Reading the interface between a minibinder and a phospholipase

The target was a phospholipase from Actinomycetota, possibly a single domain of it: MSHGRHTYADRPHPEYVVLDIGAQRGALIVHADPELHGIEVEISPRGRDDRRSHKEVLERSINGHPAYTAVFESLEAGTYTLWTHGEPRSRGVRIEPGELAELDWR

The starting design was an 88-residue helical minibinder: HGYTREQLEAYTRRAQARFDRLTTEYDRLKAEGDPALEDVLAQMAGKIDDLRRFLRRALANGDPVPLEVYTKMVILRMILERAAAERQ

In silico complex, binder last:
């Protein structure tokens, strides 16, 4: 296992994450290529580049078929910037109330 | 929410079983160069539609969304995209 990287095979719990979606909140799934496995994806509200949180890109393999995703399961509705390696990669990403948004970085 | 725990668990088990059959058959037919691969790809497209409808209903009802159901849809889409690119 490489430093800072995780797969579902390394976790004691099922490949099951409950998304927190409601009147004022949504979720975001970021699709990544394998080279981002183990990398932190940072997110910040528009206009607040200093207010960051992060999720790691994990390998999520099912029946020998991998996908690489970072999952933000609970975000206040609003507009966001996503970052990798300290640089903005996607700006203007909208999260609507009750939405499961997708961002495709592949 | 609109689904009971038992309903979500049953759906998840059925979705896993169908995913395993499709991806196992895909792997075998691709390795053999079998033209029946096209039938499996079409079934994968249908399964993606099924998964998308489930996710939309769960979101509309405020049900917990099982990440692994979404992940299966992502994986099937990646397989279809690769197959389409290989035909060009």
């Amino acid at each position: 296992m490489s430093h800072g990287r995780h797969t579902y095979a390394d976790r004691p719990h099922p490949e099951y994450v409950v998304l927190d979606i409601g009147a004022q909140r949504g979720a975001l799934i970021v699709h990544a290529d394998p080279e981002l496995h183990g990398i932190e994806v940072e997110i910040s509200p528009r206009g607040r580049d200093d207010r960051r949180s992060h999720k790691e890109v994990l390998e999520r393999s099912i029946n020998g078929h991998p996908a690489y995703t970072a999952v933000f399961e609970s975000l206040e509705a609003g507009t966001y910037t996503l970052w990798t390696h300290g640089e903005p990669r996607s700006r203007g990403v909208r999260i609507e109330p009750g939405e499961l948004a997708e961002l495709d970085w592949r | 929410h609109g689904y009971t725990r038992e309903q979500l668990e049953a759906y998840t088990r059925r979705a896993q079983a169908r995913f395993d059959r499709l991806t196992t058959e895909y792997d075998r037919l691709k390795a053999e160069g079998d033209p029946a691969l096209e039938d499996v790809l079409a079934q994968m497209a249908g399964k993606i539609d099924d998964l998308r409808r489930f996710l939309r209903r769960a979101l509309a009802n405020g049900d917990p969304v099982p990440l692994e159901v979404y992940t299966k849809m992502v994986i099937l889409r990646m397989i279809l995209e690769r197959a389409a690119a290989e035909r060009q």

The site spanned strands and loops of the target. Binder helix 1 met target Ile62, Asn63 and His65, and a binder loop lay along target residues 16 to 19. Helix 3 covered a strand surface that included target Ile29, His31, Ile62, Leu100 and Glu102.

Every structure and binding outcome here was predicted by computation, and none was measured. All mutations were in the binder, and each variant was compared with the parent sequence, the best design up to that point.

1. Gln16Arg, Thr24Asp and Thr71Tyr together gave a far poorer predicted binder. In the parent sequence, Gln16 had grazed target Ile62, Thr24 had hydrogen-bonded to target Asn63, and Thr71 had packed against Ile62. The variant could not be placed reliably. A bulky tyrosine or a new charge may have disrupted these contacts, but the effects were not separable.

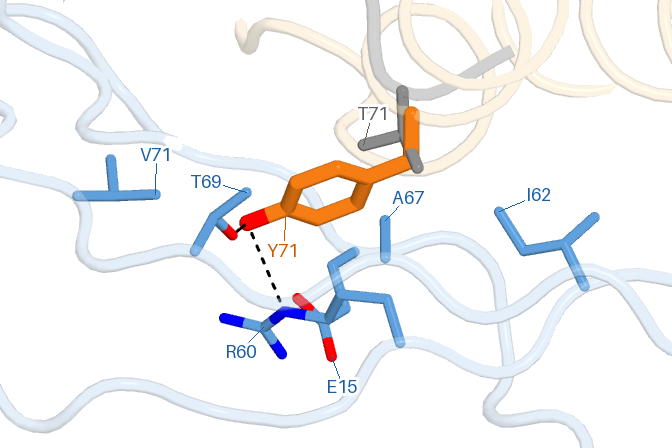
Thr71Tyr near target Arg60, Ile62 and Val71, with the old side chain gray, the new one orange and target residues blue. Each close-up shows one of several predicted models, with close polar atoms joined by dashes; the description keeps to bonds found in a majority of the models.

2. Gln16Arg with Arg82Glu outperformed the parent sequence in silico, and both were carried forward. Arg16 packed against target Ile62, plausibly through its long aliphatic stem, while position 82 had no stable contact before or after. Binder Ile75 lost its contact with target Ala67. Neither mutation could be credited alone, but the result shifted suspicion for the first variant toward Asp24 or Tyr71.

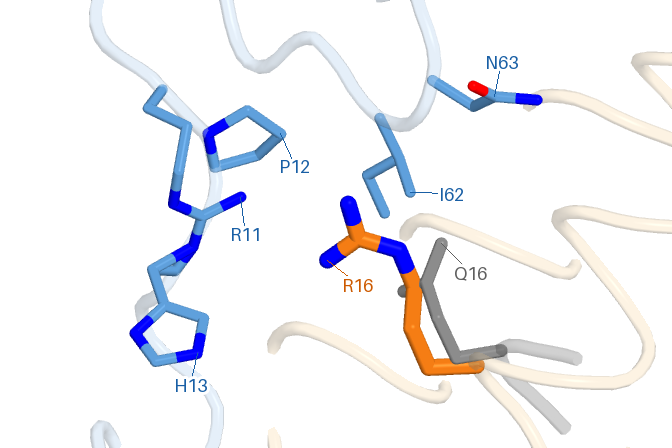
Gln16Arg with target His13, Ile62 and Asn63.

3. The variant carrying Phe19Gln, Asp27His and Met78Ile was far less likely to bind, by the model, and had no dependable placement. Phe19 had rested on target Ile62 and Asn63, Asp27 had hydrogen-bonded to target His65, and Met78 had brushed target Pro66, Ala67 and Arg106. Giving up an aromatic surface and a hydrogen bond at once may have cost too much.

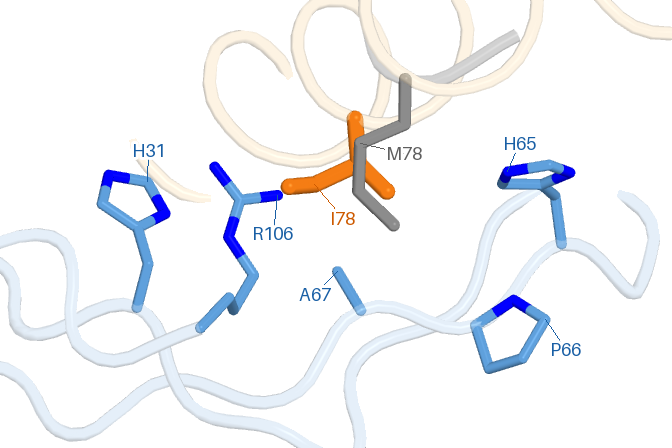
Met78Ile with target Pro66, Ala67 and Arg106.

4. Ala15Ser, Glu68Ile and Lys72Met produced a better predicted binder, which became the parent sequence. Glu68 had lain against target Glu15; isoleucine kept that contact and added target Ile62. Met72 touched Ile62 less than lysine had, position 15 stayed clear of the target, and binder Met78 gained packing on target Ala67. Replacing an acid beside another acid with a hydrophobic group was a plausible, though unisolated, source of the gain.

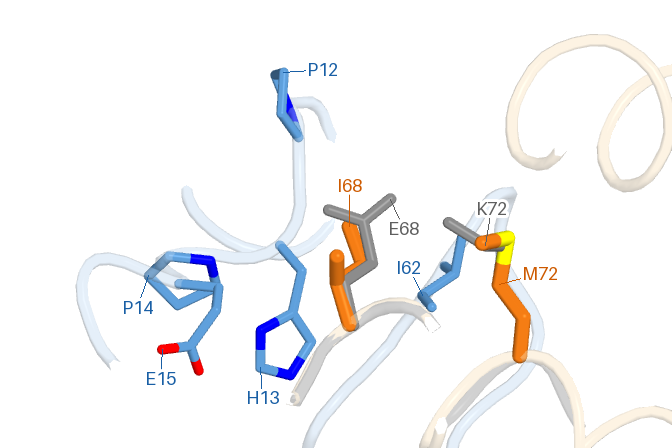
Glu68Ile and Lys72Met with target Glu15 and Ile62.

5. Thr23Leu underperformed by a wide margin in silico. Leucine packed against target Asn63 and His65 but had no hydroxyl to preserve threonine's hydrogen bond to Asn63. Binder Phe19 and Asp20 also lost their packing on Asn63, and Thr24 its hydrogen bond. This single change suggested that a small polar residue here helped seat helix 1.

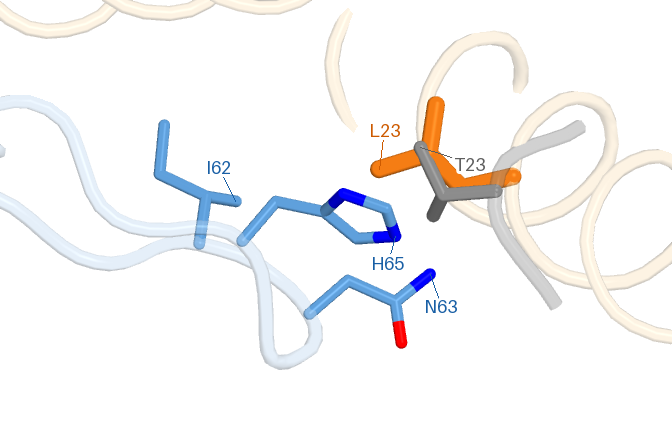
Thr23Leu with target Ile62, Asn63 and His65.

6. Thr24Ser with Tyr26Arg left predicted binding about level, and the parent sequence stood. Serine retained the hydrogen bond to target Asn63, so threonine's methyl group seemed dispensable. Arg26, like the tyrosine it replaced, only skimmed target His65.

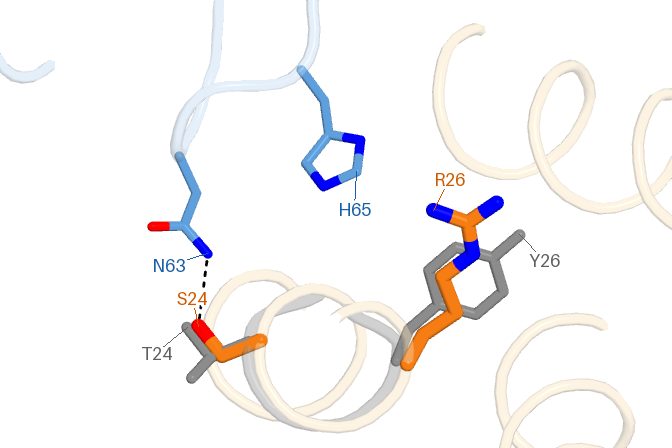
Thr24Ser and Tyr26Arg with target Asn63 and His65.

7. Thr23Ile and Leu59His made a poorer predicted binder. Isoleucine, although branched like threonine, lost the hydrogen bond to target Asn63, as did neighboring Thr24. His59 packed on target Ile21, which leucine had only brushed, and binder Asp20 gained a hydrogen bond to Asn63, but binder Val65 lost its packing on target Leu19. The result again fitted a need for the hydroxyl at 23, though His59 may have contributed.

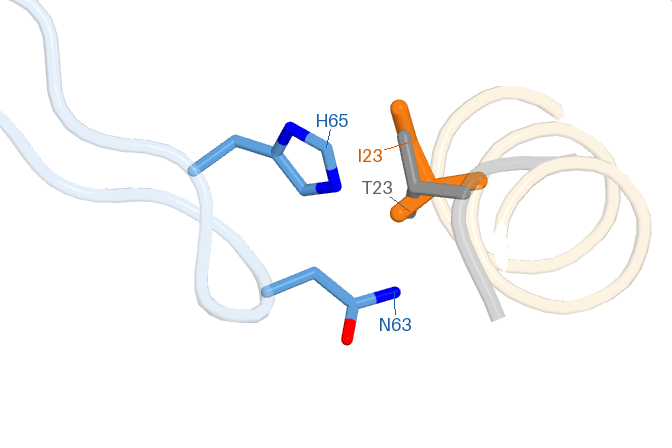
Thr23Ile with target Asn63 and His65.

8. Asp27His, this time alone, was less likely to bind, by the model. The carboxylate had hydrogen-bonded to target His65, whereas histidine made no lasting contact. New packing by binder Leu59, Leu67 and Met72 evidently did not compensate. This loss could account for part of the third variant's decline.

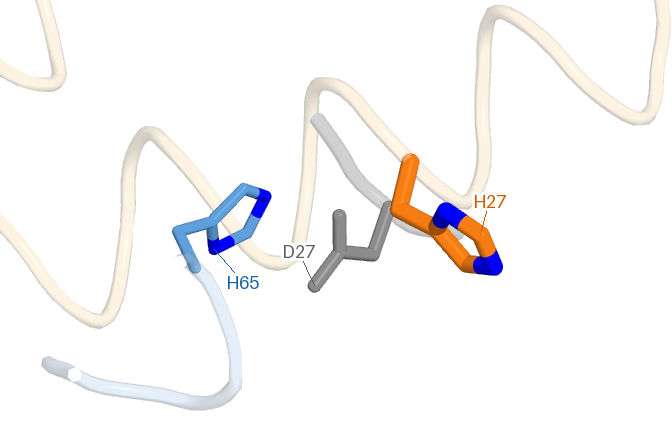
Asp27His with target His65.

9. Met72Gln with Glu81Val performed much like the parent sequence in silico and was not adopted. Both side chains at 72 merely grazed target Ile62. Valine gave up the salt bridge from Glu81 to target Arg106, and binder Val65 lost its backbone hydrogen bond to target Leu19, while binder Leu59 gained target Leu100. The salt bridge therefore appeared to be optional.

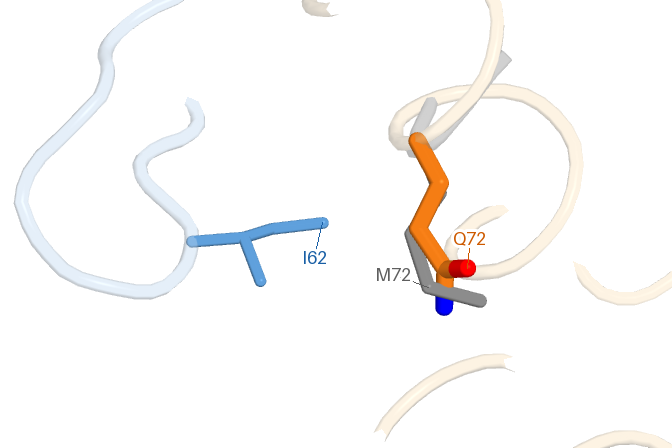
Met72Gln with target Ile62.

10. Asp20Ser, Thr23His and Ile68Gln yielded a much poorer predicted binder. Ser20 scarcely reached target Asn63 and lost the backbone hydrogen bond to it. His23 hydrogen-bonded to target His65 instead of Asn63, while binder Asp27 lost its own bond to His65. Gln68 exchanged target Ile62 for Tyr16, and binder Ile75 also left Ile62. Polar and hydrophobic contacts had eroded together, so no one mutation could be blamed.

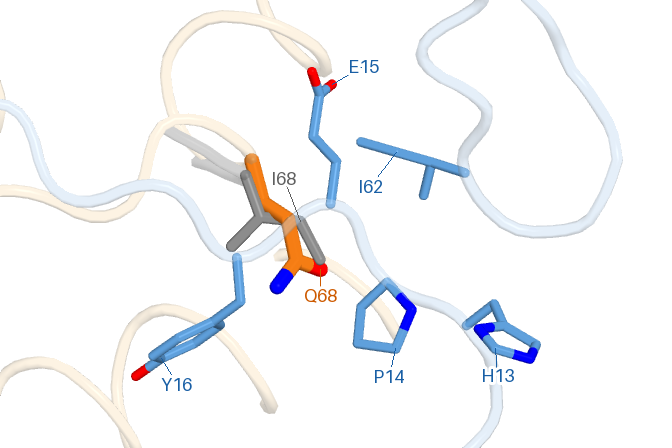
Ile68Gln with target Glu15, Tyr16 and Ile62.

11. Asp20Asn with Leu67Tyr underperformed in silico. Asn20 preserved the contacts with target Asn63. Leucine had packed on target Val71; tyrosine added target Val17 and Arg60, a hydrogen bond to target Thr69 and a backbone bond to target Glu15. However, binder Arg16, Val65 and Tyr70 lost contacts with target Ile62, Leu19 and His31, respectively. The larger ring may have gained its contacts by displacing other parts of the binder.

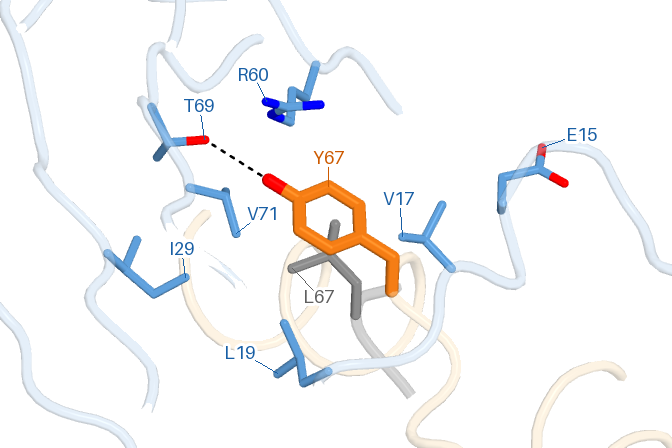
Leu67Tyr with target Glu15, Val17, Arg60, Thr69 and Val71.

12. Ile75Ala made binding far less likely, by the model. Isoleucine had packed against target Ile62, His65, Pro66 and Ala67, while alanine only just reached His65. Binder Thr71 and Met72 picked up contacts, but the shortened side chain probably left a gap at the heart of the interface.

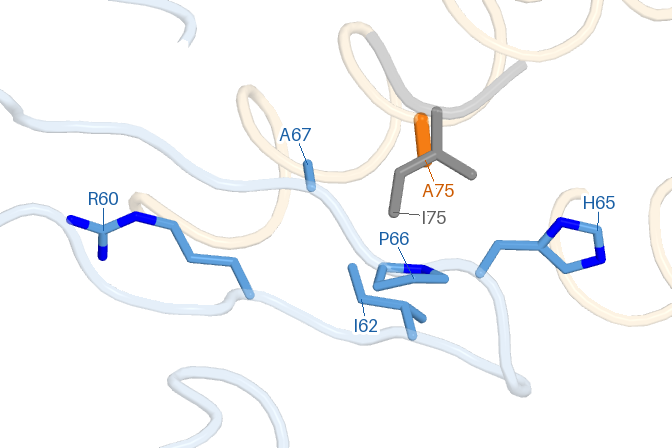
Ile75Ala with target Ile62, His65, Pro66 and Ala67.

13. Ala58Leu gave a better predicted binder and entered the parent sequence. Neither residue at this helix 2 position made a steady contact with the target, so direct contacts did not explain the gain. Binder Leu59 now packed on target Leu100 and binder Leu67 on target Arg60, perhaps through an adjustment within the binder, although both contacts had also appeared in poorer variants.

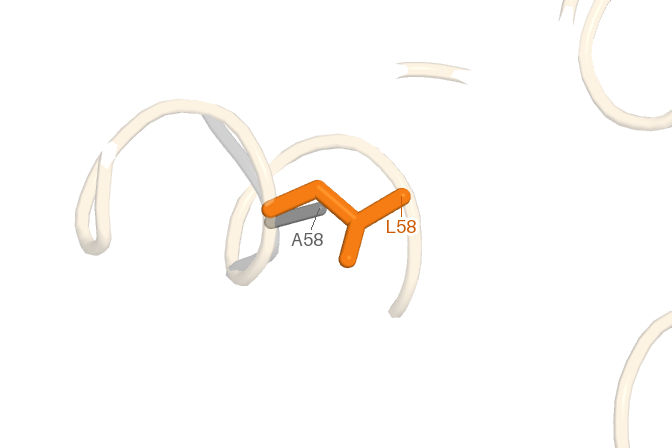
Ala58Leu, with no target residue close enough to be drawn.

14. Val65Ala with Ile79Glu underperformed severely in silico, leaving no trustworthy arrangement of the complex. Binder Val65 had packed on target Leu19 and shared a backbone hydrogen bond with it, and Ile79 had packed on target His65. Alanine could in principle keep the backbone bond, so lost hydrophobic surface at either position, or the new charge, was the likelier cause.

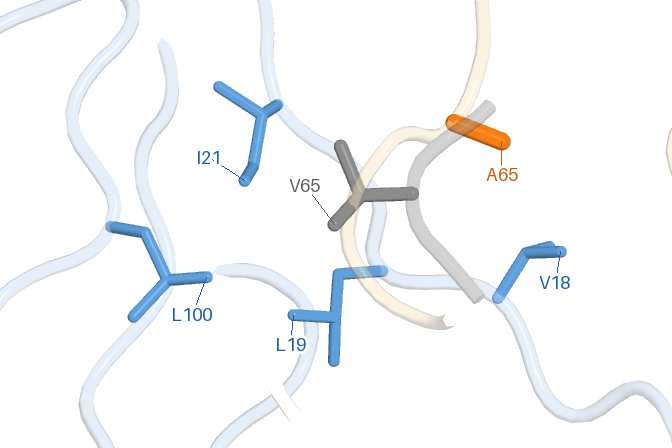
Val65Ala, laid onto the earlier design's pose, with target Val18, Leu19 and Ile21.

15. Leu67Met and Thr71Glu resulted in a far poorer predicted binder. Methionine kept packing on target Val17 but lost leucine's backbone bond to it and the contacts with target Arg60 and Val71. Glu71 traded packing on target Ile62 for a salt bridge to Arg60. Binder Tyr70 lost its packing on target His31, and binder Glu81 came close to the like-charged target Asp104. The new ion pair apparently could not offset these changes.

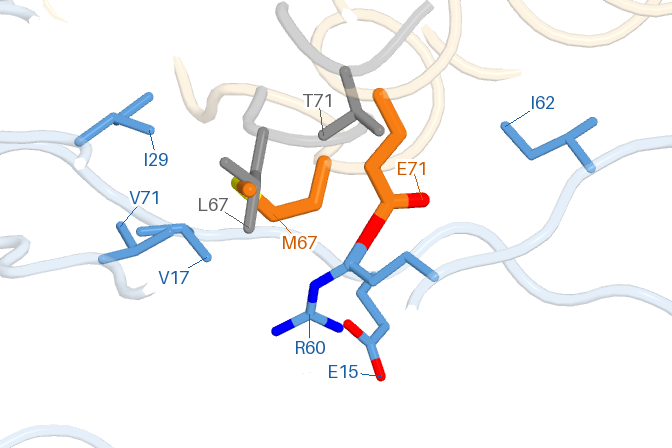
Leu67Met and Thr71Glu with target Val17, Arg60, Ile62 and Val71.

16. With Pro66Thr and Arg77Tyr, the binder was much less likely to bind, by the model, and its position was uncertain. Binder Pro66 had only brushed target Val17 but may have stiffened the loop. Arg77 had formed a salt bridge with target Glu102, which neutral tyrosine could not reproduce.

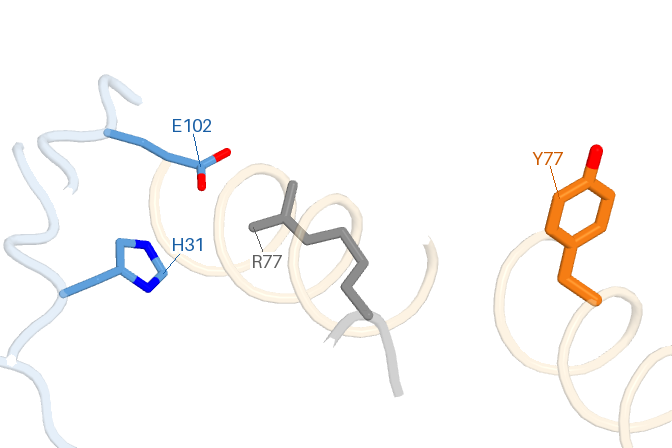
Arg77Tyr, laid onto the earlier design's pose, with target His31 and Glu102.

17. Pro64Leu, Arg77Tyr and Glu81Tyr greatly underperformed in silico, again without a reliable placement. Pro64 had lightly touched target Val18, while Arg77 and Glu81 had paired with target Glu102 and Arg106. Since Glu81 had earlier seemed expendable, Arg77 was the stronger suspect, but both variants lacking it also lacked a loop proline.

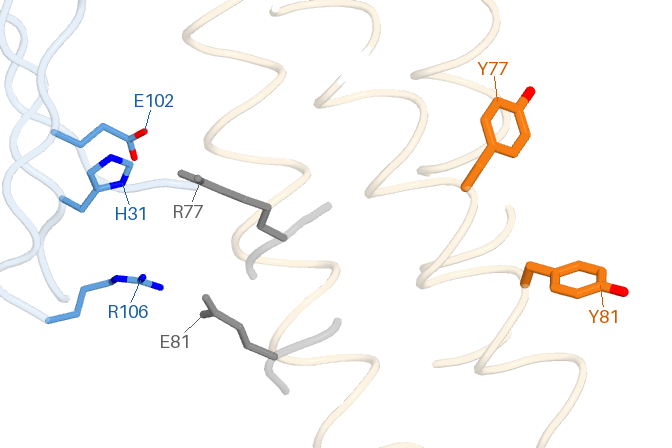
Arg77Tyr and Glu81Tyr, laid onto the earlier design's pose, with target His31, Glu102 and Arg106.

The best design overall was variant 13, which carried Ala15Ser, Gln16Arg, Ala58Leu, Glu68Ile, Lys72Met and Arg82Glu. It was a far better predicted binder than the starting design, with a confidently modelled interface: HGYTREQLEAYTRRSRARFDRLTTEYDRLKAEGDPALEDVLAQMAGKIDDLRRFLRRLLANGDPVPLIVYTMMVILRMILEEAAAERQ

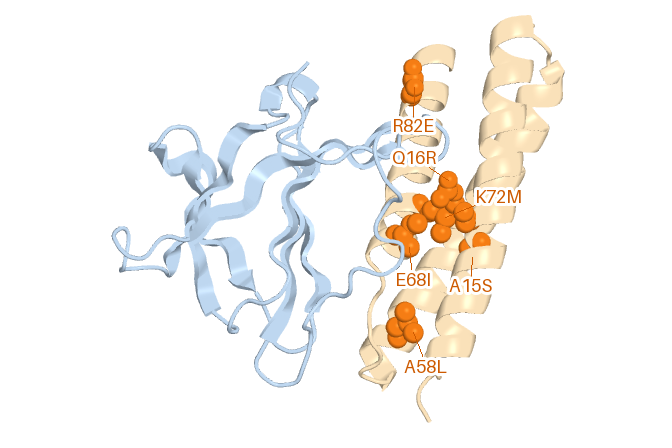
The whole final complex, with the target pale blue, the binder pale orange and side chains that differ from the start as orange spheres.

Taken together, the predictions favored a binder that offered polar partners to target Asn63 and His65 and close packing around target Ile62. On binder helix 1, that meant threonine at 23, a small hydroxyl side chain at 24 and aspartate at 27. On helix 3, it meant a substantial hydrophobic residue at 75. Single mutations supported positions 23, 27 and 75 most directly, along with leucine at 58, away from the interface.

Combined mutations gave weaker support for binder Phe19, Val65, Leu67, Ile68, Thr71 and Ile79 as packing residues, and for Arg77 opposite target Glu102. Binder Tyr70, never mutated, packed on target Ile29 and Leu100 and hydrogen-bonded to target His31 and Glu102. Binder positions 26, 72 and 81 looked tolerant. The predictions argued against larger side chains at 23, shrinking Ile75 and, more tentatively, bulk or charge at 71, or any new contact gained at the expense of the established packing.